Fitting a nanobody to an isochorismatase-like protein

A loop tyrosine, flanked in sequence by a glutamate and a cysteine, is the landmark of this site on the target, an isochorismatase-like domain-containing protein. The site consists mostly of loops, many of them carrying acidic side chains.

Target sequence: MGYGLMLVDVQRNMLDGETAIEGAAAFRDTMSGLLERAREARIPIVHVQNDGDPGDPDEPGTPGWEFVFRPLPGEPVVRKDVTNTFESNPALADVLHAMGVSTLIVAGLQSEYCIQATALGALERGFDVIVPADGHATYDDAEPAAEISERVAIELAAEGVTIVDLVELRFD

Starting nanobody: QLQLVESGGGLVQAGGSMRLSCAASRNIDSYRTGWHRQAPGKQRELVAKISGRRTYYADSVKGRFTISRDNTKNTVYLQMNSLKVEDTAVYYCAADRGYGRTTYWGQGTQVTVSS

This is the structural model for those sequences.
């Protein structure tokens, strides 16, 4: 019944400059639109910030570590240095449940790392979970990024995560 | 600053089995981890990798090698069965946190398969 949004690792290192993903501008616009819809609906929003290793593009205190979208007052920020947000933040599930959140929308980067792990972590903790099909992205690897993201969505659906296009997502 | 230490290599007869271990100095849950190998006179090649629930194997080792990971022990394993002389190489453990980030390498462990 109650929705919450988790924006996972939407940080400058992956969306700005030389370390950005392919299609960063389009993904940034997509995440901006999702965030605006969530704010208009007044659902809880959690911003997840990944702490990279020393020398990584998302090392804490560097420009790449900073959020692309500034959290507003009342939108919690949590930090992590592992893929599963709930592992780094053991109280988070209880806090979200106490806020009336029963369904979590998980969006951001990287599809096969933090998105997949956090979505499964949320399922394990009793949430219904939605991952928008166009709400996560990653880098090219041995295969194109789009194929990686599609396979992650298929794997998540098999585990019981709801996969829908953002245009069909309803949380108002 | 992630340190990786391989162990378990050595001499084995063709058709035999061997298990390699890679101990990490810290939690590896957020890393893609894998094994590469470099035979004499050849370039280093990816053998297997594990990323979340997904595994990858080079064609030359499919069905014979199995990669696994124990996050509670910060350890990556490579189980090698039905070993062939052409599997002789130095095997390296590798880890990274995604594209564009630092790749950490172990020192390597020698695997020698005798006929």
């Amino acid at each position: 019944m109650g929705y919450g949004l988790m924006l996972v690792d939407v940080q400058r290192n992956m969306l700005d400059g030389e370390t950005a993903i392919e299609g960063a501008a389009a993904f940034r616009d997509t995440m901006s639109g999702l965030l605006e819809r969530a704010r208009e609906a007044r659902i809880p929003i959690v911003h997840v910030q990944n702490d990279g290793d020393p020398g990584d593009p998302d090392e804490p205190g560097t420009p790449g570590w900073e959020f692309v979208f500034r959290p507003l007052p009342g939108e919690p920020v949590v930090r992590k240095d592992v893929t599963n947000t709930f592992e780094s933040n053991p109280a988070l599930a209880d806090v979200l449940h106490a806020m009336g959140v029963s369904t979590l929308i998980v969006a951001g980067l990287q599809s096969e790392y933090c998105i997949q792990a956090t979505a499964l972590g949320a399922l394990e903790r009793g949430f219904d979970v939605i991952v928008p099909a166009d709400g996560h992205a990653t880098y090219d690897d041995a295969e194109p990024a789009a194929e990686i993201s599609e396979r992650v969505a298929i794997e998540l659906a098999a585990e019981g995560v709801t996969i829908v296009d953002l245009v069909e997502l309803r949380f108002d | 600053q992630l340190q990786l230490v391989e162990s378990g290599g050595g001499l084995v007869q063709a058709g035999g089995s061997m298990r390699l271990s890679c101990a990490a100095s810290r939690n590896i849950d957020s890393y893609r981890t894998g094994w590469h190998r470099q035979a004499p006179g050849k370039q280093r090649e990816l053998v297997a990798k594990i990323s979340g629930r997904r595994t990858y194997y080079a064609d030359s080792v499919k069905g014979r090698f199995t990669i696994s990971r124990d996050n509670t022990k910060n350890t990556v394993y490579l189980q090698m069965n039905s070993l062939k002389v052409e599997d002789t190489a130095v095997y390296y453990c590798a880890a990274d946190r995604g594209y564009g980030r630092t790749t950490y390498w172990g020192q390597g462990t020698q695997v020698t398969v005798s006929s």

Every structure and outcome here is computed, and nothing has been measured. Numbering runs sequentially along each chain and follows no antibody scheme. The landmark is target Y113, and the binder meets the site with its three variable loops, CDR1, CDR2 and CDR3. Each trial mutates the incumbent, the best design so far, and is compared with it.

Q: What does R97->L, in the binder's CDR3, do to the starting design?

A: The design ranks worse, and R97 stays. The arginine forms a salt bridge with target D53 and hydrogen bonds to the backbone of target D51 and D81. A leucine side chain can do neither, which may explain the result, though the mutant cannot be placed reliably enough to read its contacts.

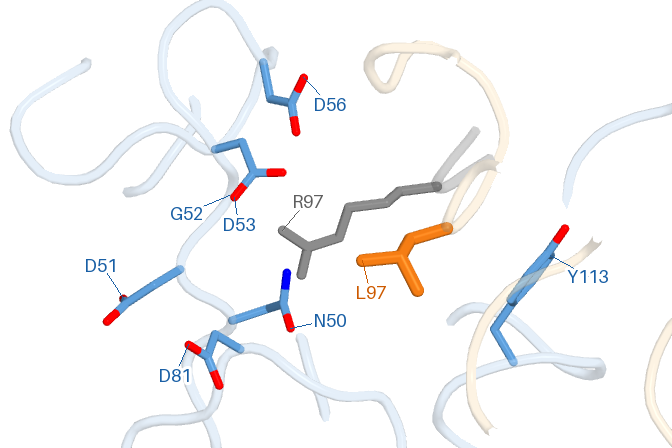
R97->L, with the old side chain in gray, the new one in orange, and target residues including D51, D53 and D81 in blue. Each close-up shows one of several predicted models, with close polar atoms joined by dashes; the text follows the consensus of the predictions, so the two can differ.

Q: How does R26->K + K49->L, spanning CDR1 and CDR2, fare?

A: The pair is predicted to be neutral and is not kept. Binder R26 forms salt bridges with target D53 and D81, as binder K49 does with target D141. Neither replacement holds a lasting contact. These bridges seem dispensable, perhaps because water competes well for exposed charges.

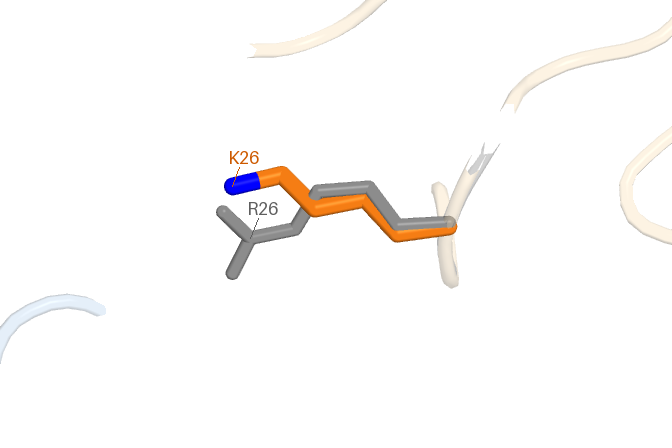
R26->K, with the old binder laid onto the new pose and no target residue near enough to draw.

Q: What follows from S30->Y in CDR1?

A: The modelled interface improves, making this the incumbent. Serine rests against target V82 and T83. Tyrosine reaches further, lying against target N50, T83, Y113 and C114 and hydrogen bonding to target D9. The ring probably fills space that serine leaves empty, outweighing losses elsewhere such as the salt bridge from binder R97 to target D53.

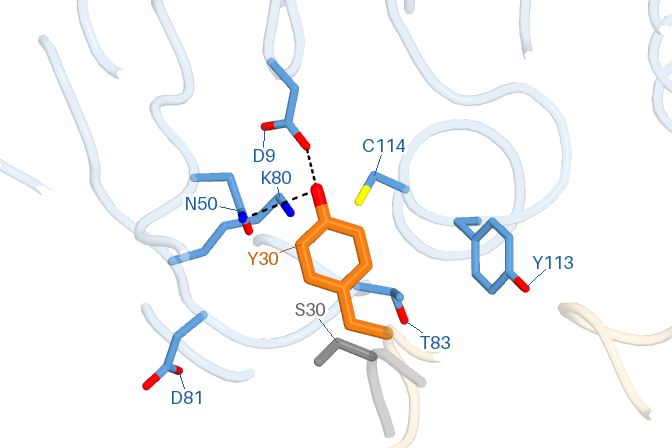
S30->Y among target D9, N50, T83, Y113 and C114.

Q: What about the neighboring mutation, Y31->D?

A: It ranks about the same, so the incumbent stands. Tyrosine hydrogen bonds to target D53, whereas aspartate only grazes target T83 and Y113. The binder shifts, loosening the hold of its D29 on target T83 but bringing its Y30 against target Q116 and A117. Gains and losses may cancel.

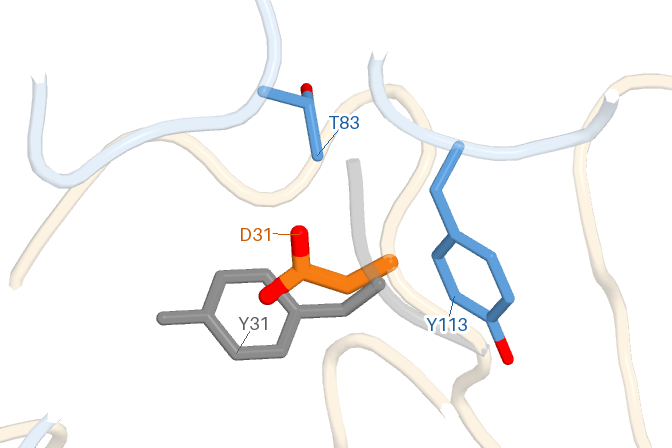
Y31->D near target T83 and Y113, with the old binder laid onto the new pose.

Q: How does Y31->F, at the same position, compare with the incumbent?

A: The calculation disfavors it, and Y31 remains. Without the hydroxyl, the hydrogen bond to target D53 disappears, and the backbone of binder G52 also loses its bond to target Y113. Since aspartate gives up the D53 bond at no cost, that loss alone is an incomplete explanation.

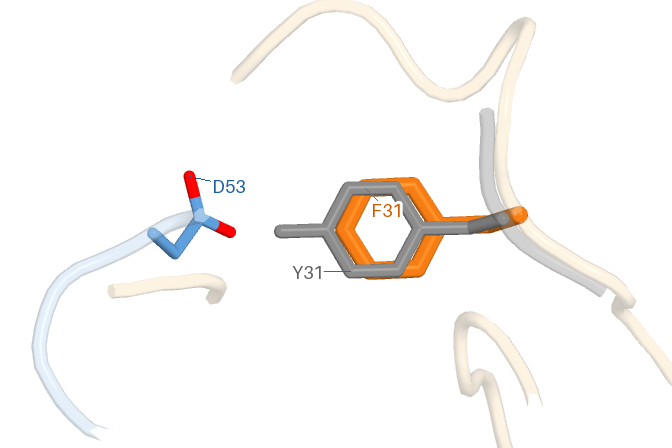
Y31->F beside target D53.

Q: What is the effect of S51->R + Y104->M, in CDR2 and CDR3?

A: The modelled interface deteriorates, and both mutations are dropped. Binder S51 hydrogen bonds to target Y113 and D141, while the much longer arginine bonds to target Q116 and the E112 backbone. Binder position 104 trades slight contact with target P54 and D56 for slight contact with D53. The binder also shifts, and this trial cannot apportion the blame.

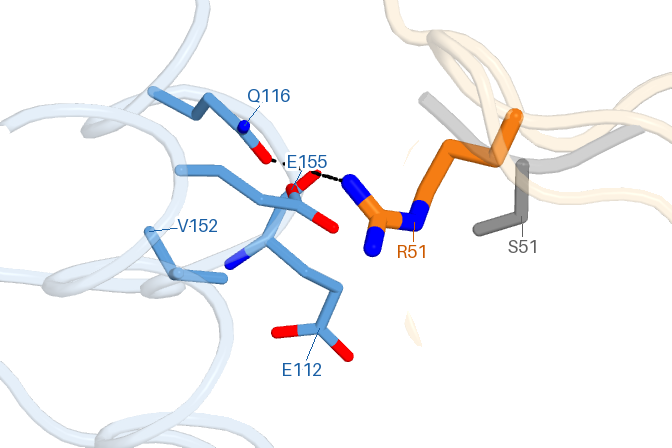
S51->R near target E112, Q116, V152 and E155, with the old binder laid onto the new pose.

Q: What happens when G100->F puts a ring into CDR3?

A: The mutation is predicted to be harmless, but is not adopted. Glycine hardly reaches target T19, whereas phenylalanine lies against target T19 and Y139. Meanwhile binder R32 stops leaning on target Y113, which may offset the added contact.

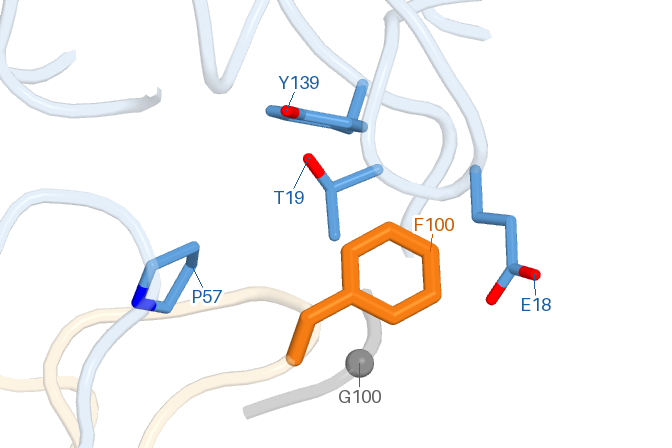
G100->F with target E18, T19, P57 and Y139.

Q: Where does Y99->F + R101->Y, both in CDR3, rank?

A: It ranks far worse and is discarded. In the incumbent, Y99 sits against target Y139, and R101 hydrogen bonds to target N13 while touching target P57. The mutant has no dependable modelled position. Removing a hydroxyl or a positive charge near acidic loops could matter, but the effects are not separated.

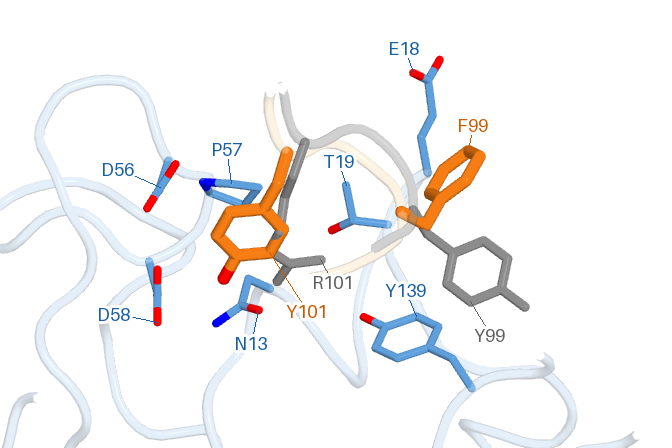
Y99->F + R101->Y with target residues including N13, P57, D58 and Y139.

Q: What does the same loop make of Y99->Q + G100->S?

A: This pair is predicted to be beneficial and is carried forward. Glutamine keeps the tyrosine's contact with target Y139, adds target M14 and P57, and hydrogen bonds to target N13 and Q110. Serine settles against target P57, where glycine merely brushed T19, and binder R101 releases target N13 and P57. A flexible amide plausibly suits these polar partners, although neither mutation can take sole credit.

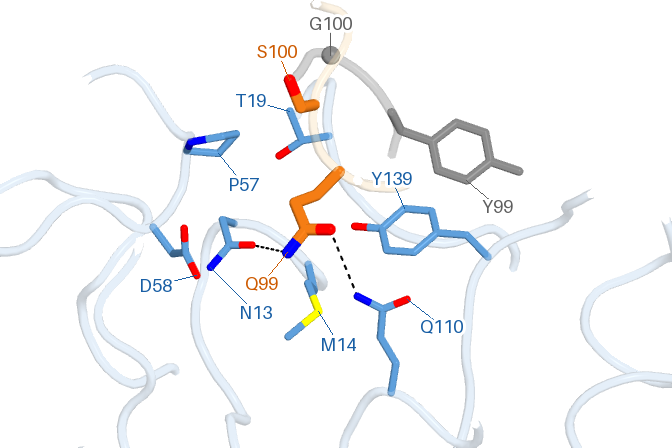
Y99->Q + G100->S among target N13, M14, T19, P57, Q110 and Y139.

Q: How is G98->P, just upstream in CDR3, judged?

A: It is favored by the calculation and joins the incumbent. Glycine scarcely meets target Y139, but the proline ring nestles against it. Proline also restricts the backbone, which may steady the loop. Target Q110 now hydrogen bonds to binder Y30 in place of Q99, and binder Y56 gains a bond to target E143.

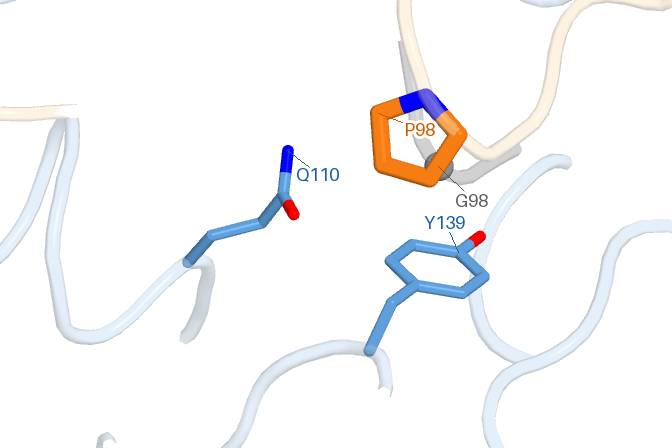
G98->P beside target Q110 and Y139.

Q: What comes of exchanging basic residues in CDR3 with R101->K?

A: The ranking is essentially unchanged, and R101 stays. By now the arginine forms a salt bridge with target E18, which lysine only just reaches. Either this bridge contributes little, or a positive charge nearby is enough.

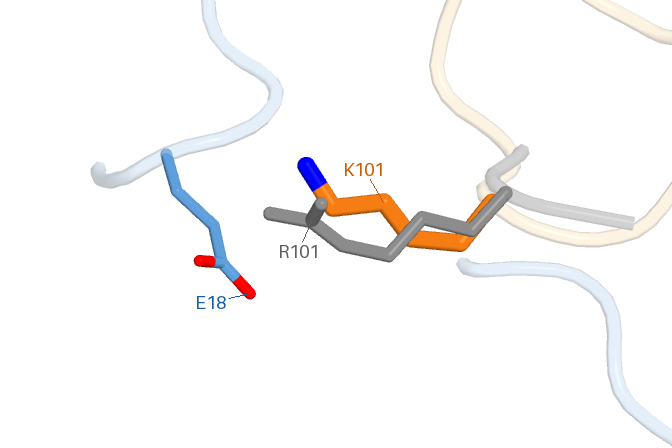
R101->K beside target E18.

Q: How does the design respond to R54->N in CDR2?

A: The change is predicted to be neutral, leaving the incumbent in place. Binder R54 presses against target R151, putting like charges together. Asparagine keeps the contact without the repulsion and hydrogen bonds to target E143 and R151, while binder R53 leaves target Q116. The contacts do not explain why this tidier chemistry earns nothing.

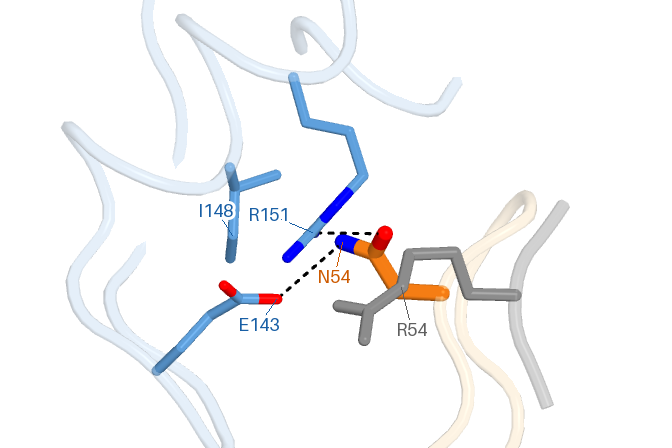
R54->N with target E143, I148 and R151.

Q: What does G52->R, also in CDR2, do?

A: It is predicted to be harmful, so G52 is retained. The glycine backbone hydrogen bonds to target Y113, whereas arginine simply lies against that residue. Neighboring binder S51 also loses its bonds to target Y113 and D141, suggesting that a bulky side chain disturbs the loop's close fit.

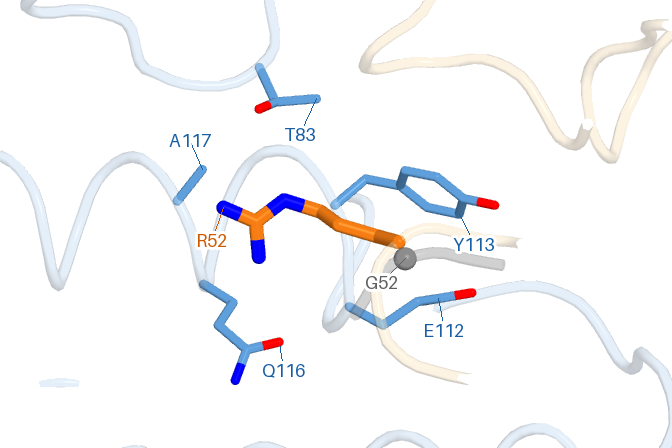
G52->R with target T83, E112, Y113, Q116 and A117.

Q: And the combination G52->R + Q99->F, across CDR2 and CDR3?

A: The modelled interface deteriorates sharply, and the incumbent is kept. Arginine again replaces the backbone bond with plain contact, here to target E112 and Y113. Phenylalanine still meets target T19 and Y139 but lacks the glutamine's bond to target N13 and its contact with P57. The binder shifts, and its R32 loses the salt bridge to target D141. Because G52->R alone costs less, Q99->F probably adds to the damage.

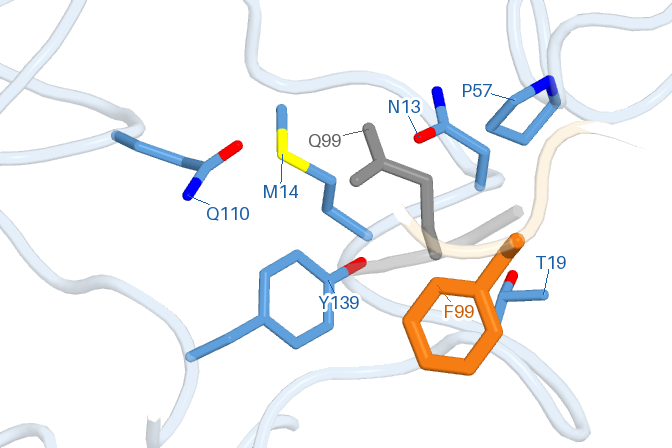
Q99->F among target N13, M14, T19, P57, Q110 and Y139.

Q: How does Y104->M in CDR3 behave on its own?

A: It ranks level with the incumbent and is set aside. Tyrosine only skims target P54 and D56, and methionine makes no persistent contact, so little is lost. This points to S51->R as the likelier problem in the earlier pair, although the design has since changed.

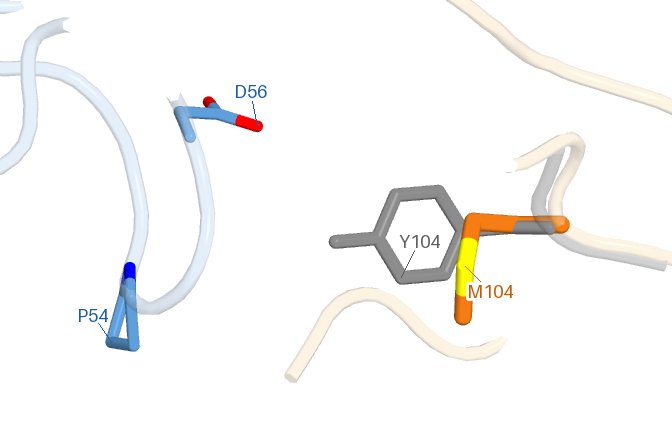
Y104->M near target P54 and D56.

Q: What if Y30->S restores the original CDR1 residue?

A: The reversal is predicted to be deleterious, and Y30 stays. Tyrosine fits against target N50, T83, Q110, Y113 and C114 and hydrogen bonds to Q110, while serine has only faint contact with T83 and Y113. Binder Y56 also loses its bond to target E143. The ring appears to matter even after the changes in CDR3.

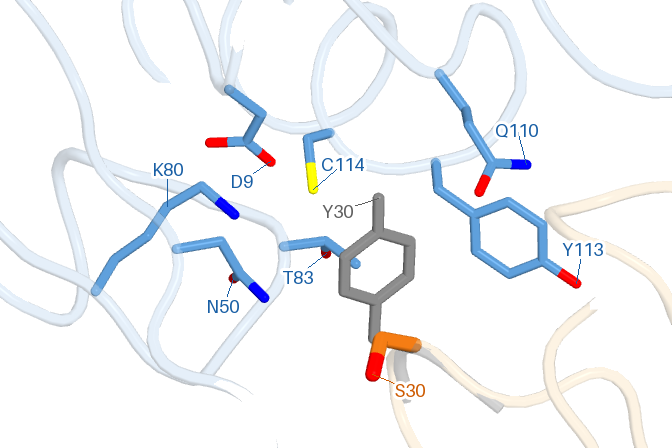
Y30->S with target residues including N50, T83, Q110, Y113 and C114.

Q: What does Y31->F do in CDR1 of the present incumbent?

A: Here it is predicted to be neutral, and it is not taken up. The tyrosine's hydrogen bonds to target D53 and D56 give way to glancing contact with target D53 and Y113. The same mutation ranks worse in the earlier design, so its effect seems to depend on context. This time binder G52 keeps its bond to target Y113.

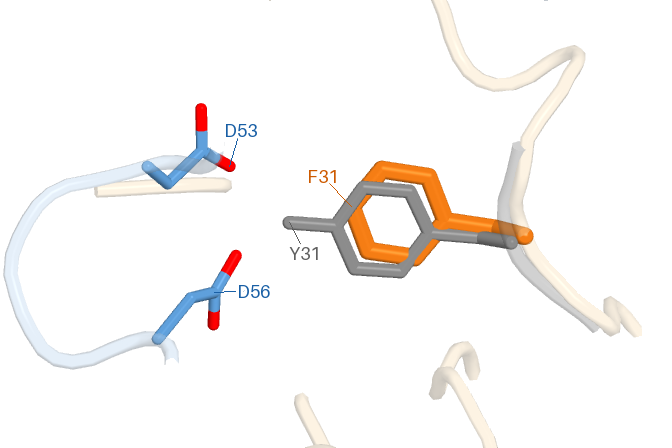
Y31->F beside target D53 and D56.

The best design overall carries S30->Y + G98->P + Y99->Q + G100->S. It ranks far better than the start, and its interface is predicted with moderate confidence.

Final sequence: QLQLVESGGGLVQAGGSMRLSCAASRNIDYYRTGWHRQAPGKQRELVAKISGRRTYYADSVKGRFTISRDNTKNTVYLQMNSLKVEDTAVYYCAADRPQSRTTYWGQGTQVTVSS

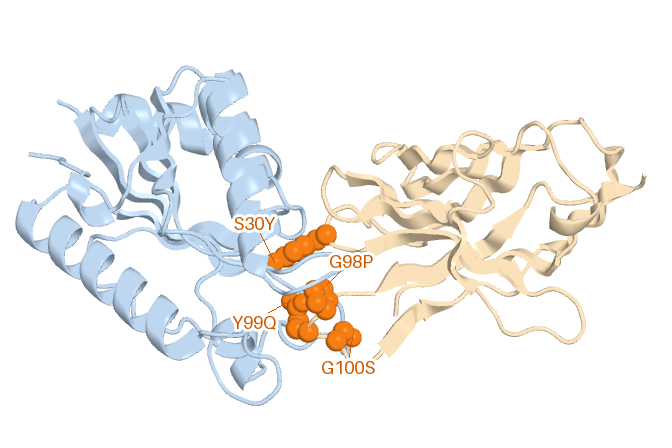
The whole final complex, with the target in pale blue, the binder in pale orange, and side chains that differ from the start as orange spheres.

The predictions favor a binder with tyrosine at position 30, its ring lodged among target N50, T83, Y113 and C114 and its hydroxyl within reach of a polar partner. In CDR3 they favor arginine at 97 facing the target's aspartate-rich loop, proline at 98 against target Y139, and the polar pair Q99 and S100, with the glutamine reaching target N13. In CDR2 they favor small residues, glycine at 52 and probably serine at 51, which allow hydrogen bonds to target Y113 and D141.

Binder positions 26, 49, 54, 101 and 104 each tolerate a substitution, and position 31 does so depending on context, so an extra salt bridge or hydrogen bond does not guarantee a better rank. What the predictions advise against is leucine at 97, shrinking 30 to serine, crowding 51 or 52 with arginine, and probably phenylalanine at 99, which is tested only in pairs but accompanies both of the largest setbacks.